# Fitting an antibody to a DUF86 domain-containing protein

The surface this antibody Fv covers on its target, a DUF86 domain-containing protein from Thermodesulfobacterium, is largely hydrophobic. It spans the N-terminal helix, a neighboring loop and the end of the C-terminal helix, with a few charged side chains among them. All structures and binding effects described here come from computational prediction, not laboratory measurement.

Target sequence: MVYFIRARSYFKYVQDLLKDLHLYKTKPEEFRKKAREIFQTGLKALWSLSQITPPDHPPSFQEIWQKALESVDPEDQEVLLEAKKIVFSEDKEIDEVFNTLKNFSSVIQKTLKPIL

Starting antibody: VH: EVQLVESGGGLVQPGGSLRLSCAASGFTSKAYITNWVRQAPGKGLEWVGEIRVLGDKSTTHYAESVKGRFTISRDDSKNSLYLQMNSLKTEDTAVYYCARIILYLDKEAGRLSYLAPWGQGTTVTVSS VL: DIVMTQTPLSLSVTPGQPASISCKSSQSLLDEDGKNFLNWVLQKPGQSPQRLIYEASNRDSGVPDRFSGSGSGTDFTLKISRVEAEDVGVYYCMQDYGLVTFGQGTKLEIK

Numbering is sequential along each chain. Heavy-chain and light-chain residues belong to the antibody, and each trial is compared with the parent, the best design so far.

## The target's N-terminus and neighboring loop

Do heavy-chain Leu105 to Tyr and light-chain Asp31 to Phe improve predicted binding? Yes, and both are carried forward. In CDR-L1, Asp31 lies against target Val2 alone, whereas Phe31 also covers Ile5 and Arg6. A ring probably suits this mostly nonpolar patch better than a carboxylate. In CDR-H3, position 105 only grazes target Arg8 with the new side chain, much as before, but the mutations arrive together and neither can take sole credit.

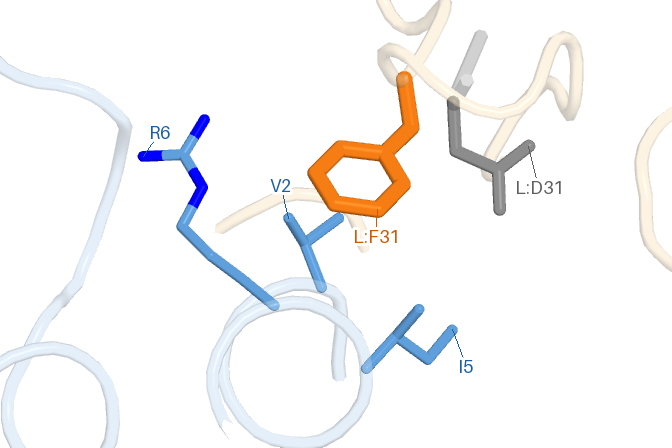
Light-chain Asp31 to Phe beside target Val2, Ile5 and Arg6, with the old side chain gray, the new one orange and the target's residues blue. Dashes in these pictures mark polar contacts in a single prediction; the discussion ignores those that don't recur across predictions.

Is the modelled effect of light-chain Asp96 to Val and Gly98 to Val enhancing, neutral or detrimental? Enhancing, so both join the parent. These CDR-L3 positions begin with only faint contacts. Val96 now forms a backbone hydrogen bond with target Met1, and Val98 rests against target Ile52 and Thr53. The branched side chains may fill space and steady the loop.

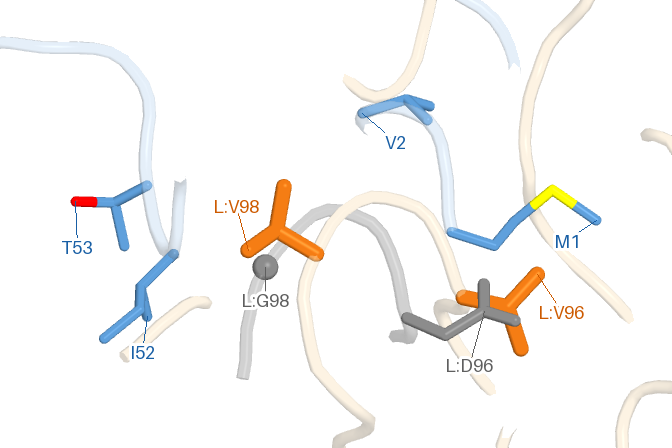
Light-chain Gly98 to Val and Asp96 to Val, with target Met1, Val2, Ile52 and Thr53.

## Around the target's aromatic and arginine side chains

Do heavy-chain Arg52 to Thr and Tyr114 to Leu give better predicted affinity than the parent has? No, far poorer. In CDR-H2, Arg52 hydrogen-bonds to target Tyr3 and the backbone of Gln51; the much shorter threonine makes neither bond and meets target Phe4 instead. In CDR-H3, Leu114 only brushes target Met1, which the tyrosine covers. The antibody also shifts on the target, and the parent stays.

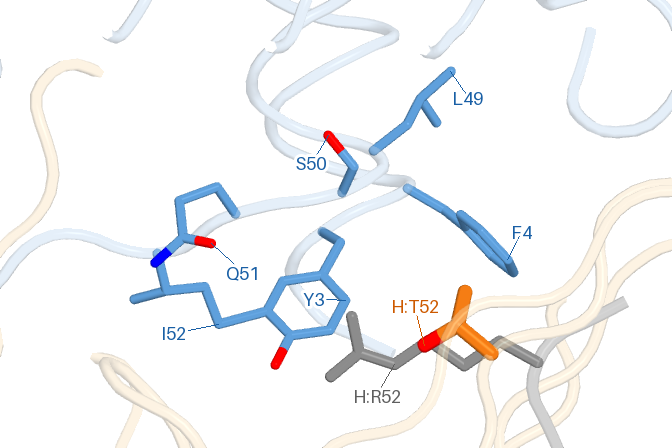
Heavy-chain Arg52 to Thr, with target Tyr3, Phe4 and Gln51 among the residues drawn.

Would heavy-chain Leu112 to Asp and light-chain Glu32 to Trp help or hurt? They are predicted to hurt, and are dropped. In CDR-H3, Asp112 trades leucine's packing against target Ile5 and Arg8 for a salt bridge with Arg8. In CDR-L1, Trp32 gives up a salt bridge with target Arg6 and meets Lys44 and Ile64 in a shifted pose. The new charge pair apparently cannot repay these losses.

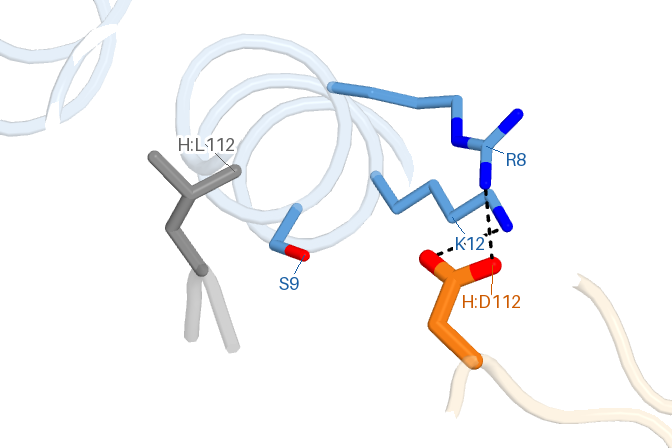
Heavy-chain Leu112 to Asp near target Arg8, Ser9 and Lys12, with the old binder laid onto the new pose.

With heavy-chain Gly55 to Ser and light-chain Phe31 to His, is the antibody expected to hold on as well as before? No, far less well, and the parent remains. In the parent, Gly55 in CDR-H2 skims target Pro114, and Phe31 covers target Val2, Ile5 and Arg6. The variant cannot be placed reliably, so blaming histidine's polarity or the loss of glycine's flexibility is conjecture.

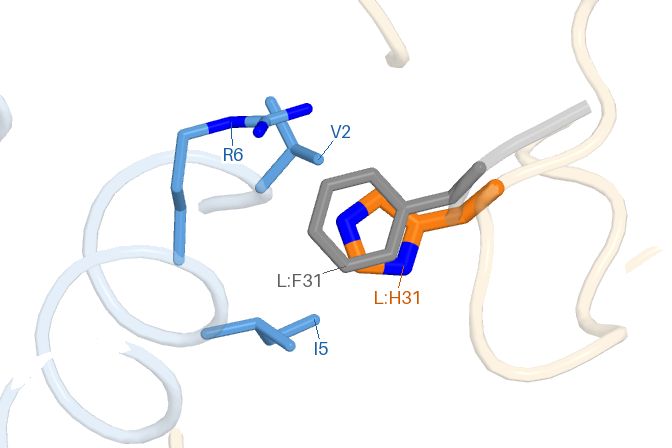
Light-chain Phe31 to His, with target Val2, Ile5 and Arg6.

Do heavy-chain Lys30 to Asn and light-chain Glu32 to Asp represent an improvement? No, predicted binding regresses, and neither is kept. Position 30 in CDR-H1 touches target Pro114 either way. Asp32 retains glutamate's charge but loses the salt bridge with target Arg6, plausibly because it is one carbon shorter.

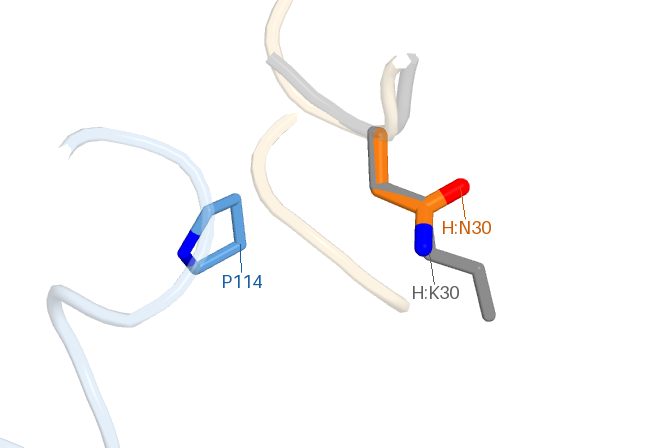
Heavy-chain Lys30 to Asn beside target Pro114.

How would you classify heavy-chain Arg52 to Lys with Leu112 to Phe: enhancing, neutral or detrimental? Strongly detrimental in the prediction, so the parent stands. No trustworthy pose emerges to show what replaces the old contacts. Lysine may be unable to reproduce arginine's hydrogen bonds to target Tyr3 and Gln51, and phenylalanine may fit poorly where leucine meets target Ile5 and Arg8.

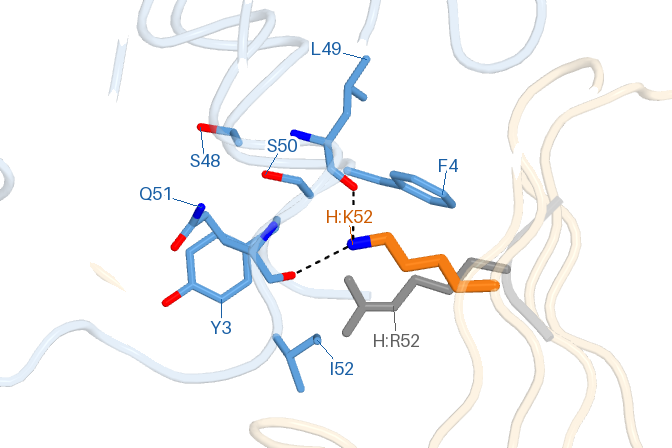
Heavy-chain Arg52 to Lys, with target Tyr3, Phe4 and Ser48 through Ile52.

## Along the N-terminal helix

Do heavy-chain Leu112 to Phe and light-chain Phe31 to Ile raise computed affinity above the parent's? No, it falls far below, and both are discarded. Phe112 touches target Arg8 and Leu116 but leaves Ile5, while Ile31 reaches only target Val2. Light-chain Tyr97 also loses its backbone hydrogen bond to that valine. Both replacements are hydrophobic, which suggests that shape and reach matter too.

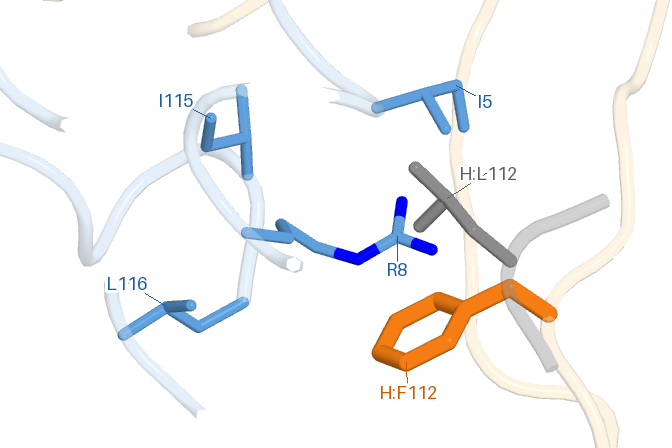
Heavy-chain Leu112 to Phe, with target Ile5, Arg8, Ile115 and Leu116.

Would light-chain Lys35 to Arg help or hurt the modelled interaction? It helps greatly and enters the parent. Lys35 in CDR-L1 has no consistent contact with the target, while arginine just reaches target Ile5. Elsewhere, light-chain Gln27 settles against target Pro54. These small changes do not explain so large a gain.

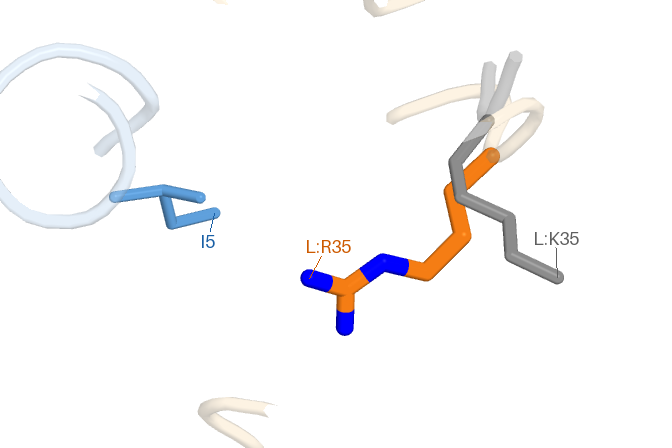
Light-chain Lys35 to Arg beside target Ile5.

Does the heavy-chain Leu112 to Val variant hold the target as well as before? No, it is predicted to hold less well, so leucine stays. Leucine spans target Ile5, Arg8 and Ile115, but valine keeps only Ile5. This lone mutation suggests that leucine's reach matters, and the phenylalanine variants hint that bulk is no substitute for its shape.

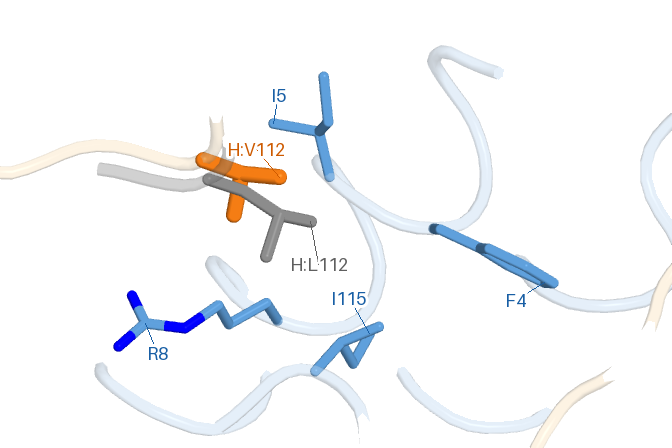
Heavy-chain Leu112 to Val, with target Phe4, Ile5, Arg8 and Ile115.

Do light-chain Val96 to Ile and Leu99 to Val improve predicted binding? Yes, and both are carried forward. In CDR-L3, position 96 keeps its backbone hydrogen bond and packing with target Met1, and position 99 stays against target Ile52. Heavy-chain Leu103 gains contact with Met1, so the fit around the target's N-terminus may be snugger, though the mutated residues' own contacts offer no explanation.

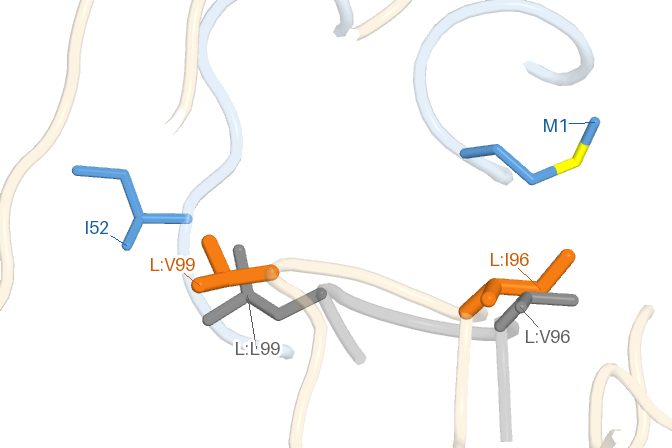
Light-chain Val96 to Ile and Leu99 to Val, with target Met1 and Ile52.

Are heavy-chain Tyr32 to Trp and light-chain Phe31 to Met enhancing, neutral or detrimental for computed affinity? About neutral, leaving the parent unchanged. Either ring at position 32 in CDR-H1 merely grazes target Phe4. Met31 preserves phenylalanine's contacts with target Val2, Ile5 and Arg6, suggesting that a long nonpolar side chain can serve without being aromatic.

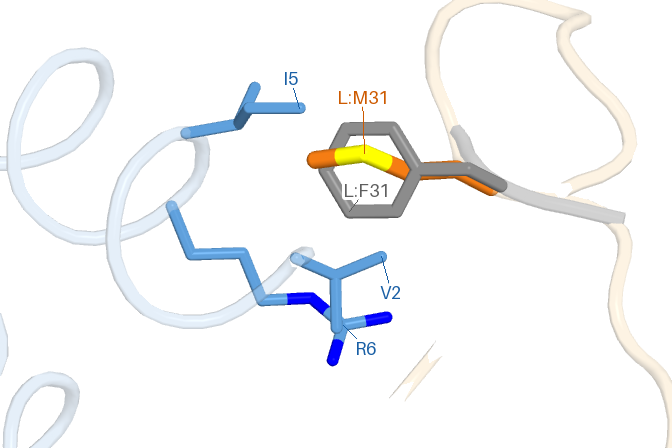
Light-chain Phe31 to Met, with target Val2, Ile5 and Arg6.

## The patch at the C-terminal helix

Do heavy-chain Leu54 to Gln and light-chain Phe37 to Pro give better predicted affinity than the parent has? No, far poorer, and neither is retained. Leu54 in CDR-H2 nestles among the target's Leu49, Leu112, Pro114 and Ile115, while Phe37 in CDR-L1 covers target Met1, Val2 and Ile5. The variant has no dependable pose, but a polar amide and a backbone-constraining proline could each disrupt a hydrophobic patch.

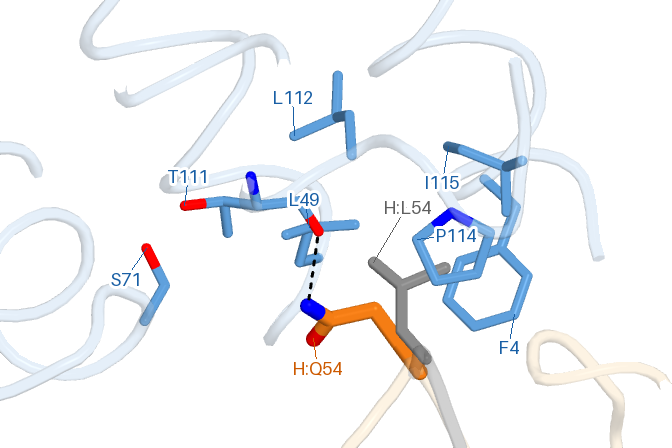
Heavy-chain Leu54 to Gln, with target residues including Leu49, Leu112, Pro114 and Ile115.

Would heavy-chain Leu54 to Tyr and Leu103 to Met help or hurt? They hurt predicted binding, and the parent is kept. Tyr54 touches target Phe4 and Leu49 but loses leucine's contacts with the C-terminal helix, perhaps because the ring is too large. Met103 in CDR-H3 keeps target Phe4 and releases Met1. Although some contacts form elsewhere, heavy-chain Arg52 loses its hydrogen bond to target Tyr3.

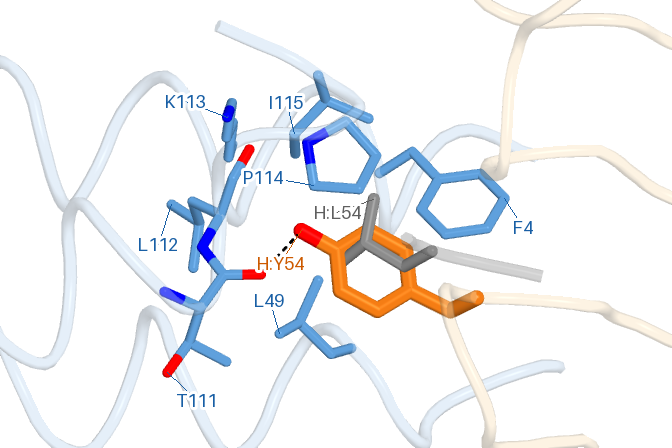
Heavy-chain Leu54 to Tyr, with target Phe4, Leu49 and Thr111 through Ile115.

## The whole interface

The best design in the series carries heavy-chain Tyr105 and light-chain Phe31, Arg35, Ile96, Val98 and Val99. Its interface is confidently modelled, and its predicted binding is far better than the starting antibody's.

Final antibody: VH: EVQLVESGGGLVQPGGSLRLSCAASGFTSKAYITNWVRQAPGKGLEWVGEIRVLGDKSTTHYAESVKGRFTISRDDSKNSLYLQMNSLKTEDTAVYYCARIILYYDKEAGRLSYLAPWGQGTTVTVSS VL: DIVMTQTPLSLSVTPGQPASISCKSSQSLLFEDGRNFLNWVLQKPGQSPQRLIYEASNRDSGVPDRFSGSGSGTDFTLKISRVEAEDVGVYYCMQIYVVVTFGQGTKLEIK

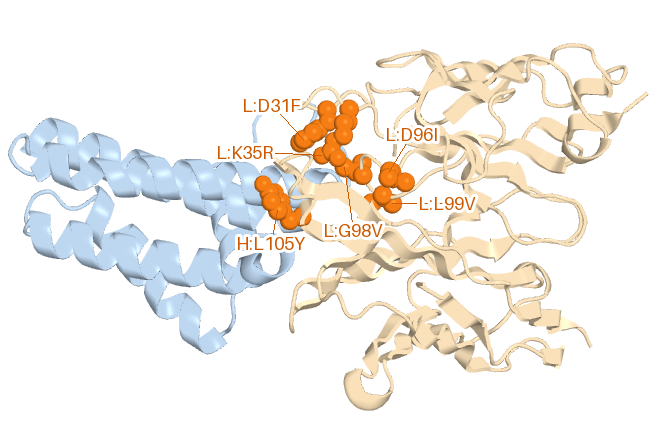
The whole final complex, with the target pale blue, the binder pale orange and side chains that differ from the start as orange spheres.

What does this target want from a binder? The predictions favor a close nonpolar fit around its N-terminus: Phe or possibly Met at light-chain 31, Phe at 37 and Ile at 96, with backbone hydrogen bonds from light-chain 96 and 97. They favor valines at light-chain 98 and 99 against target Ile52, and leucines at heavy-chain 54 and 112 reaching the C-terminal helix.

Among charged residues, they favor heavy-chain Arg52 for hydrogen bonds, light-chain Glu32 for its salt bridge with target Arg6, and light-chain Arg35, whose benefit is clear though its cause is not. Most other preferences rest on paired mutations and are less certain. The predictions argue against polar residues in the hydrophobic patches, large rings in place of those leucines, and shorter side chains where a contact depends on reach.